Reshaping a helical minibinder against a PH domain-containing protein

The surface covered by this binder ran from the target's N-terminal loop, across a patch of beta strands, to a helix near its C-terminus, where hydrophobic side chains lay beside basic ones. The target was a PH domain-containing protein from Euteleostomi, possibly one domain of a larger chain, and the binder was a three-helix miniprotein of 76 residues.

Target sequence: GNNGPITAPITEPPISASLAGGRVKTWKRRWFILTDNCLYYFEYTTDKEPRGIIPLENLSIREVEDPRKPNCFELYIPNNKGQLIKACKTEADGRVVEGNHMVYRISAPTQEEKDEWIKSIKAAVSVDPFYEMLAARKKRISVKKKQEQA

Starting binder: SMEELEKLAKRNKELKKQVRKALLGGSRETFENLIIAFTEVRDKLKELVKDDIDGKDERAIRNIEKTIGFIKGILQ

In silico complex, binder last:
Amino acid sequence: GNNGPITAPITEPPISASLAGGRVKTWKRRWFILTDNCLYYFEYTTDKEPRGIIPLENLSIREVEDPRKPNCFELYIPNNKGQLIKACKTEADGRVVEGNHMVYRISAPTQEEKDEWIKSIKAAVSVDPFYEMLAARKKRISVKKKQEQA
Amino acid sequence: SMEELEKLAKRNKELKKQVRKALLGGSRETFENLIIAFTEVRDKLKELVKDDIDGKDERAIRNIEKTIGFIKGILQ
């Protein structure tokens, strides 16, 4: 019975891509896994723990051009007013901190991989199903009130 | 009631944040406690919607069950 940390199961092969830095504007090679509506990224394929986690709920994805890297896309908050994306990452000293990105810009090695990323992420980005349910129920109540008043 | 559902939604969101933090270095005990907490949320949601359940209610319940299954997979 070991008391050490337990890492998330990795059921798909990780995909190499470059991630633009949040605070330091340099490109870093990362290994990515898309699962459970989150984008996980690792510094090395052999790591048991992710370097960072980007929840995809309430994010959008767009293609962008970058002067230094090909096949780029971004994860962003629609109508953003300077907010940081709610994500988690580990620092070199092992501390878990909030991410420091307003957008996540990723450069895929090929256009085919970029296209697959966009397709897979679009299927995963969504409004939280719980809040989607709340919105639907509020709408049902409003419709019933209008029918009763008529 | 919608007030109870809104409170439950806030709880679910907080638990999802805790899962993400735990993935970066949490203990087995932390994951086990999260399974218990999500199960409580799922059961409460089922109770609150039982008389007029629809597809979006079912999707919300299934999402919680998927999260529980994911965490159980981590513990294996």

At the outset, binder L8, A9, L45 and I64 gathered around F130 on the target's helix, while acidic binder residues paired with target R137, K138 and R140. Binder R20, L23 and L24 rested on the strands. Every structure and change in binding described here came from computation, and none was measured. Each variant was built on the best design so far, the current lead, and compared with it.

1. R20Y, D54T, A60V and N63D together left predicted affinity about level. The binder shifted, and its V60 reached target P129 and F130 as well as M133. However, D54T gave up a salt bridge to target R140, and N63D put a negative charge near target D36. Gains and losses may have cancelled, and the starting design stayed.

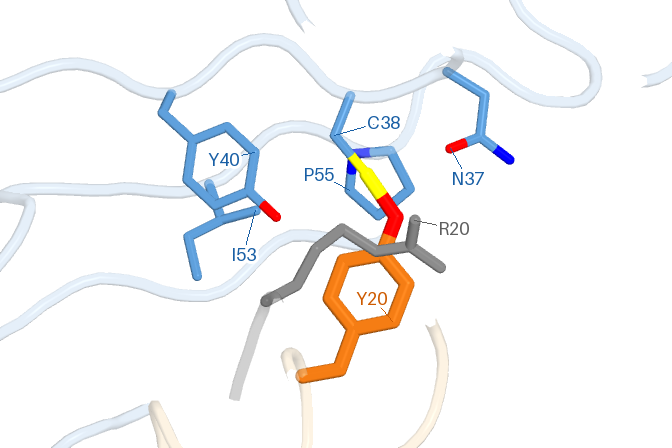
R20Y is shown near target C38, I53 and P55, with the old side chain gray, the new one orange and target residues blue. The close-ups each come from a single predicted structure, whose polar contacts are dashed; the text goes by what most predictions agree on, which may be fewer bonds.

2. L5R, E6Q, A9L and G26S were predicted to weaken binding greatly. Binder A9 had nestled against target F130, Y131 and L134, and binder E6 had paired with target K138. The variant could not be placed reliably, so crowding at that helix was only one possible cause.

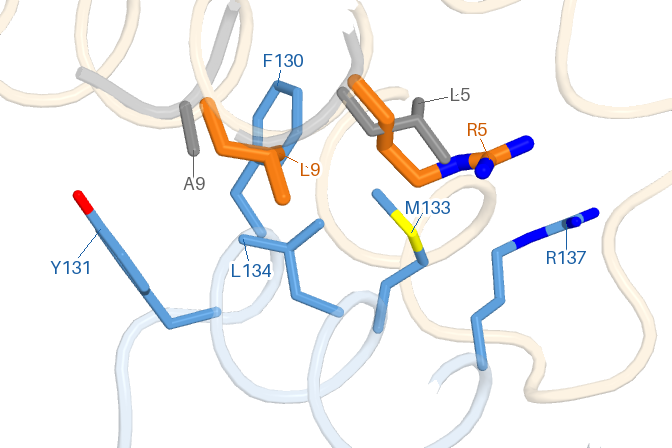
L5R and A9L are laid onto the earlier pose beside target F130, Y131 and L134.

3. R28H, in the second helix, made no real difference by the score. Histidine kept arginine's contact with target I6 and added target N2, suggesting that this loop did not depend on the arginine. The mutation was not kept.

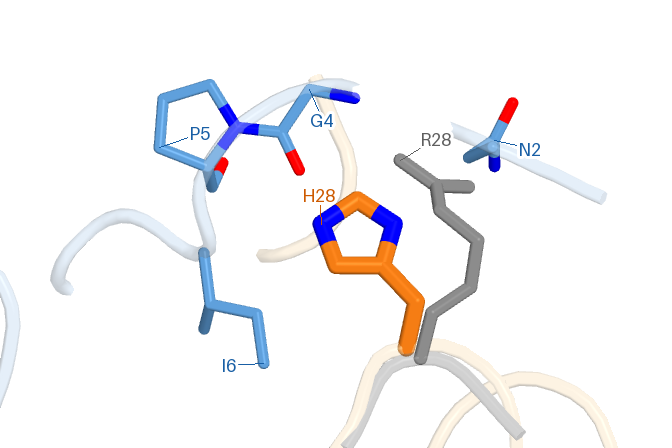
R28H is shown with target N2, G4, P5 and I6.

4. K13E, in the first helix, was predicted to strengthen binding. Lysine had only grazed target Y131, whereas glutamate formed a hydrogen bond with it. A carboxylate is a good acceptor for a tyrosine hydroxyl, and the reversed charge may also have suited nearby target K86. This became the current lead.

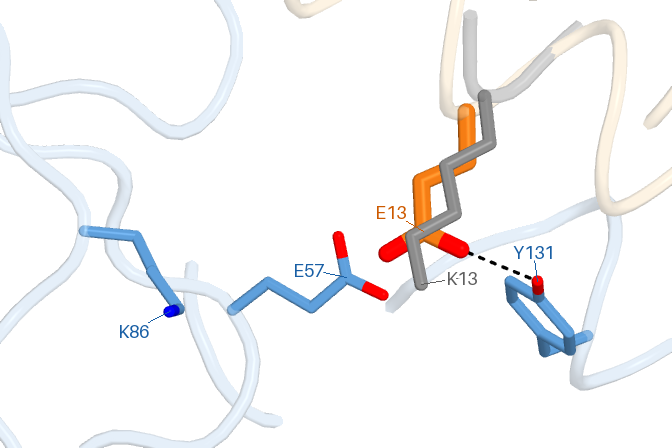
K13E appears with target E57, K86 and Y131.

5. With I53P, in the loop before the binder's third helix, predicted affinity held steady. Isoleucine had only brushed target R137, and proline found no lasting partner, so there seemed little to lose. The lead stood.

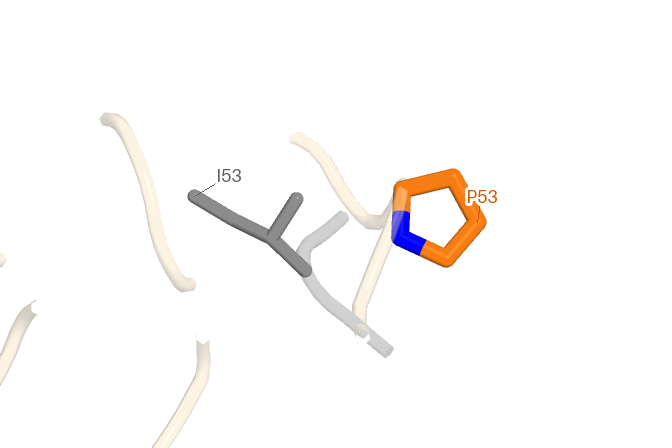
I53P is shown with the old binder laid onto the new pose and no target residue close enough to draw.

6. N63I, in the third helix, was inferior by the score. Asparagine had rested against target P129, and the variant had no dependable placement. A branched, nonpolar side chain may have suited this spot poorly, but no new contacts were available to confirm that.

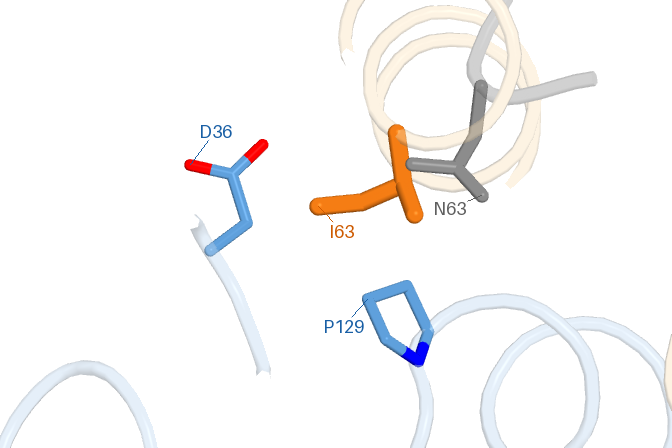
N63I is drawn beside target D36 and P129.

7. With V49W, A60F, G69H and G73Y, predicted affinity fell sharply. Binder V49 had touched target R137, binder A60 had touched target M133, and neither glycine had a regular partner. Every mutation added bulk, which may have obstructed the fit, but the modelled complex was too uncertain to show how.

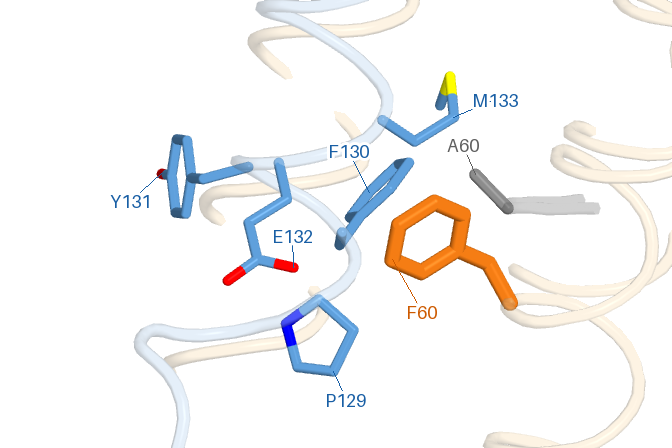
A60F is shown with target residues P129 through M133.

8. E6Y, A9M, L45N and I71L were predicted to diminish binding. The binder moved, and none of the new side chains held onto the target. Packing on target F130, Y131 and L134 was lost from these positions, along with the salt bridge to K138, plausibly loosening the grip on that helix.

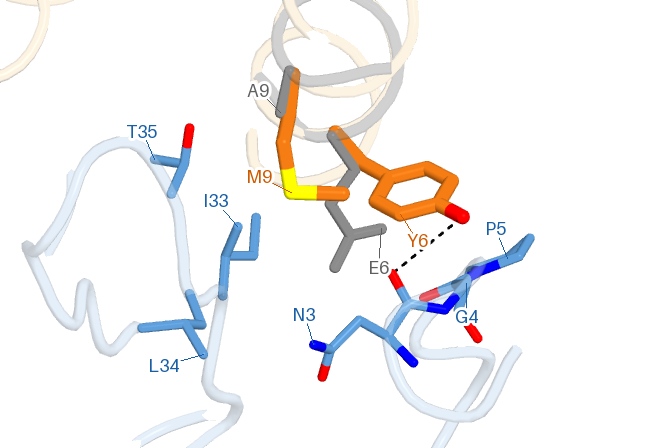
A9M and E6Y appear near target N3 to P5 and I33 to T35, with the old binder laid onto the new pose.

9. R20Y, I53W, K66Y and G69S scored much like the current lead, which was retained. Tyrosine at binder position 20 met target C38 and P55, where arginine had met I53 and P55. The other new side chains made little or no contact, so their extra size apparently went unused.

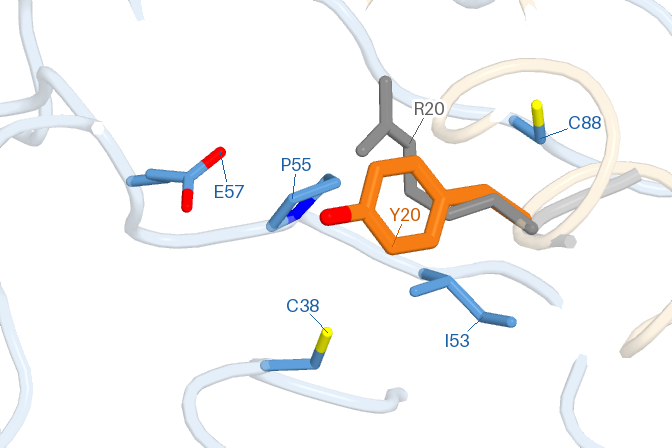
R20Y is shown among target C38, I53, P55, E57 and C88.

10. K17Q, in the first helix, was predicted to boost binding greatly. Lysine had lacked a stable partner, but glutamine hydrogen-bonded to target E98 and the backbone of target A87. Binder K21 also gained a salt bridge to that glutamate. An amide can both donate and accept hydrogen bonds, which probably suited this polar patch. The mutation joined K13E in the lead.

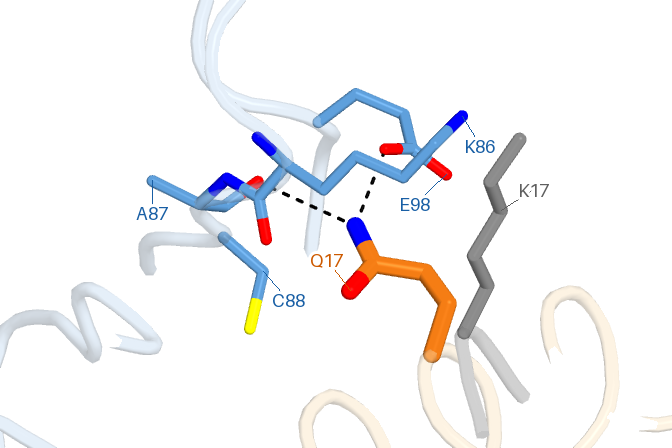
K17Q appears with target K86, A87, C88 and E98.

11. G26K, F31S, D57L and I64H made a far inferior variant by the score. Binder K26 gained a salt bridge to target E49, but F31S lost the packing on target I6. Binder positions 52 and 57 also lost their salt bridges to the target's helix. These losses probably outweighed the gains, though no single mutation could be blamed.

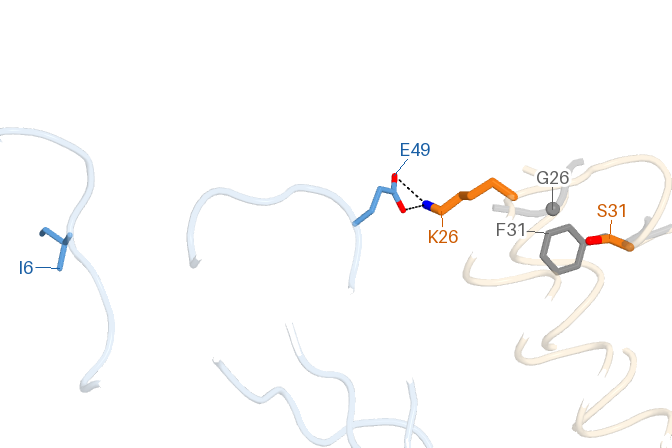
G26K and F31S are drawn with target I6 and E49.

12. L23G lowered predicted affinity. Late in the first helix, leucine had lain against target A8 and I53, whereas glycine merely skimmed target P50. Hydrophobic bulk spanning the target's loop and strands therefore seemed useful.

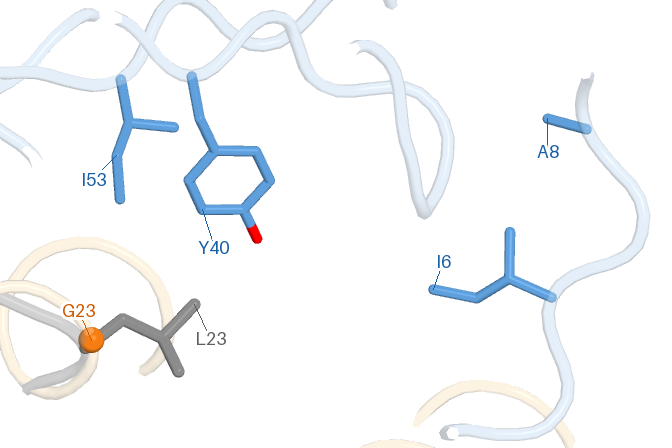
L23G is shown with target I6, A8, Y40 and I53.

13. E13G, L23Y, V49N and N63H were predicted to weaken binding severely. Binder Y23 spread over target T7, Y40, P50 and I53, while binder N49 and H63 hydrogen-bonded to target R137 and E57, respectively. Yet E13G erased the links to target K86 and Y131, and binder F31 and I74 left target I6. The new contacts apparently could not compensate.

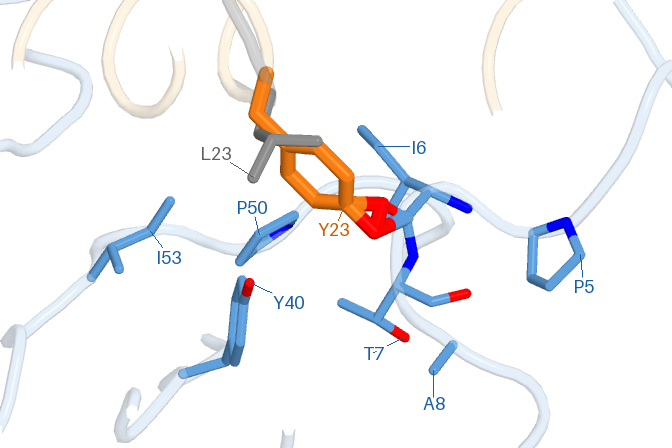
L23Y appears among target T7, Y40, P50 and I53.

14. With R20Y, I53P, A60V and N63Q, predicted affinity rose. Tyrosine added target C38 to arginine's contacts, proline met target R140, and valine reached beyond target M133 to P129 and F130. Glutamine stayed on target P129 and gained a hydrogen bond to target E57, although binder Q17 let go of target E98. The first three mutations had appeared in neutral variants, hinting at a role for N63Q without isolating it. All four were carried forward.

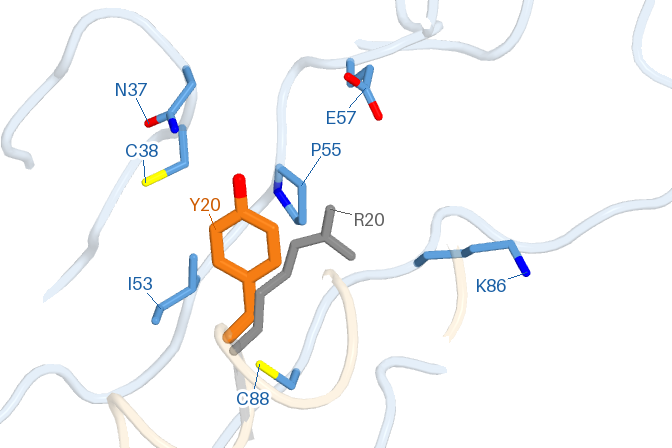
R20Y is drawn with target residues including C38, I53 and P55.

15. E13Q, Q17S, Y20R and P53F proved inferior by the score. E13Q lost the salt bridge to target K86 and the hydrogen bond to target Y131, and the short serine hardly reached the target. Arginine gave up target C38, and phenylalanine left target R140. Any of these losses could have contributed.

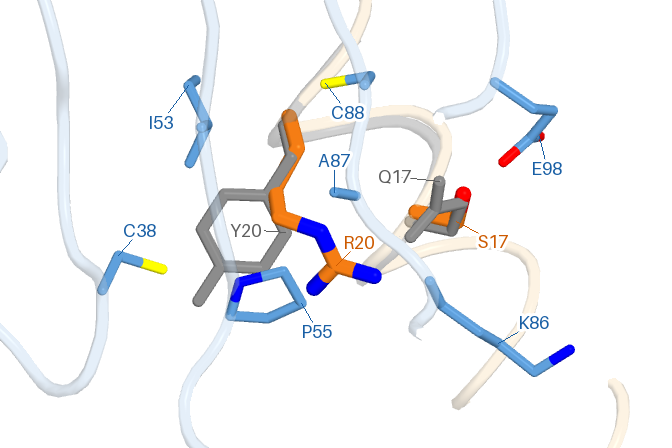
Y20R and Q17S are shown with target C38, I53, P55, K86 and E98.

16. Q63G was predicted to diminish binding. Glycine kept neither the hydrogen bond to target E57 nor the packing on target P129, and some first-helix contacts slipped as well. The glutamine side chain seemed to matter, although glycine can also loosen a helix.

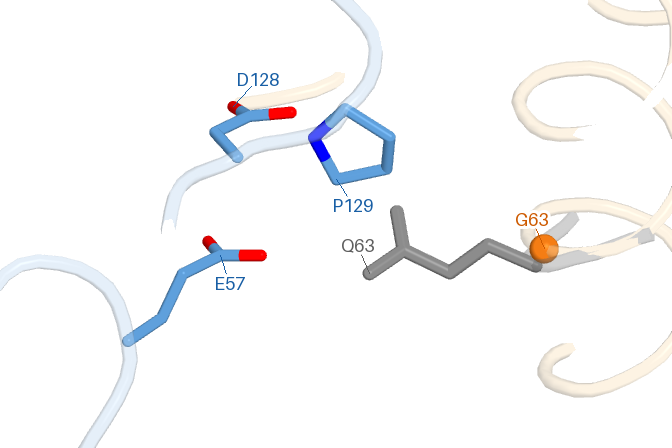
Q63G appears beside target E57, D128 and P129.

17. Y20I left predicted binding essentially unchanged and was not adopted. Isoleucine stayed on target I53 and P55 and traded target C38 for C88, suggesting that this patch did not require an aromatic ring.

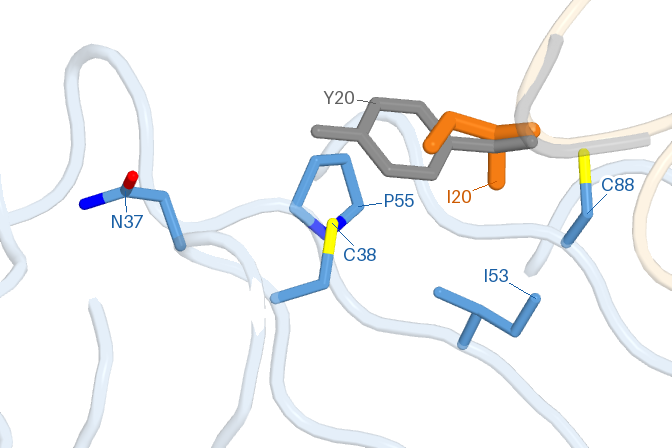
Y20I is shown with target C38, I53, P55 and C88.

18. M2G, at the binder's N-terminus, scored on a par with the current lead, which stayed. Methionine had lain across target L134, R137, K138 and I141, and glycine lost all of that. Either this packing mattered little, or new contacts from binder L5, V49 and D52 made up for it.

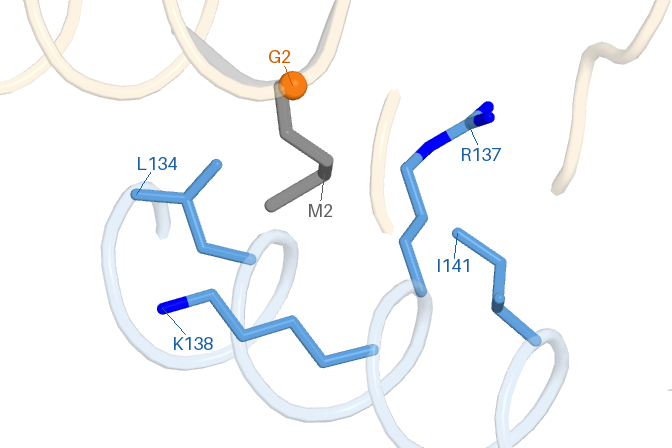
M2G is drawn with target L134, R137, K138 and I141.

19. Q63V was predicted to weaken binding. Valine preserved the contact with target P129 but could not hydrogen-bond to target E57. Together with the isoleucine and glycine results, this suggested that binder position 63 favored a polar side chain as well as packing.

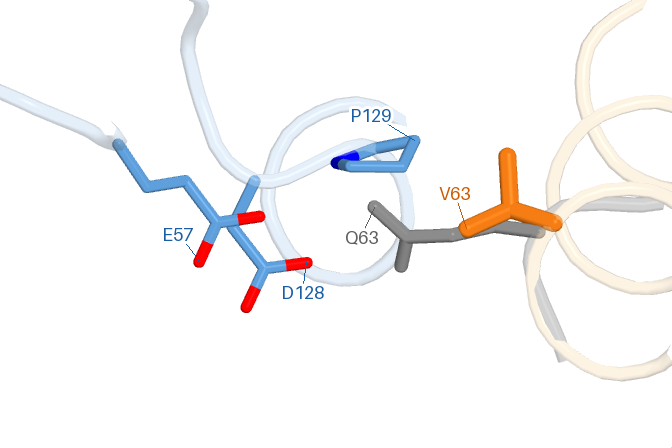
Q63V is shown beside target E57, D128 and P129.

The best design overall was variant 14, which carried K13E, K17Q, R20Y, I53P, A60V and N63Q. Its interface was modelled with confidence, and its predicted binding was far stronger than that of the start.

Final binder: SMEELEKLAKRNEELKQQVYKALLGGSRETFENLIIAFTEVRDKLKELVKDDPDGKDERVIRQIEKTIGFIKGILQ

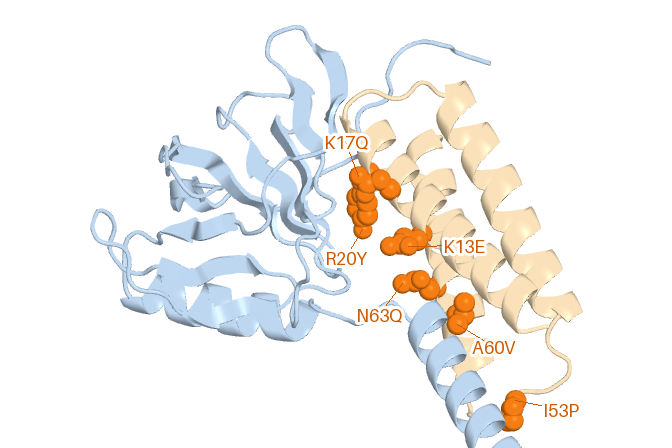
The final complex is shown with the target pale blue, the binder pale orange and the side chains that differ from the start as orange spheres.

On this target, the predictions favored well-placed polar side chains around hydrophobic packing. The clearest evidence was for glutamate at binder position 13, facing target K86 and Y131, glutamine at 17, near target K86 and E98, and glutamine at 63, reaching target E57 and P129. Leucine at 23, against target I53, also had direct support. Binder positions 2, 20, 28 and 53 tolerated substitution.

Less directly, the predictions favored keeping binder A9, L45, V60 and I64 as nonpolar cover for target F130, binder F31 on target I6, and acidic binder residues opposite target R137 and R140. They argued against glycine at 23 or 63, branched nonpolar side chains at 63, and combinations that pushed much larger residues toward the target's helix or stripped away its salt bridges.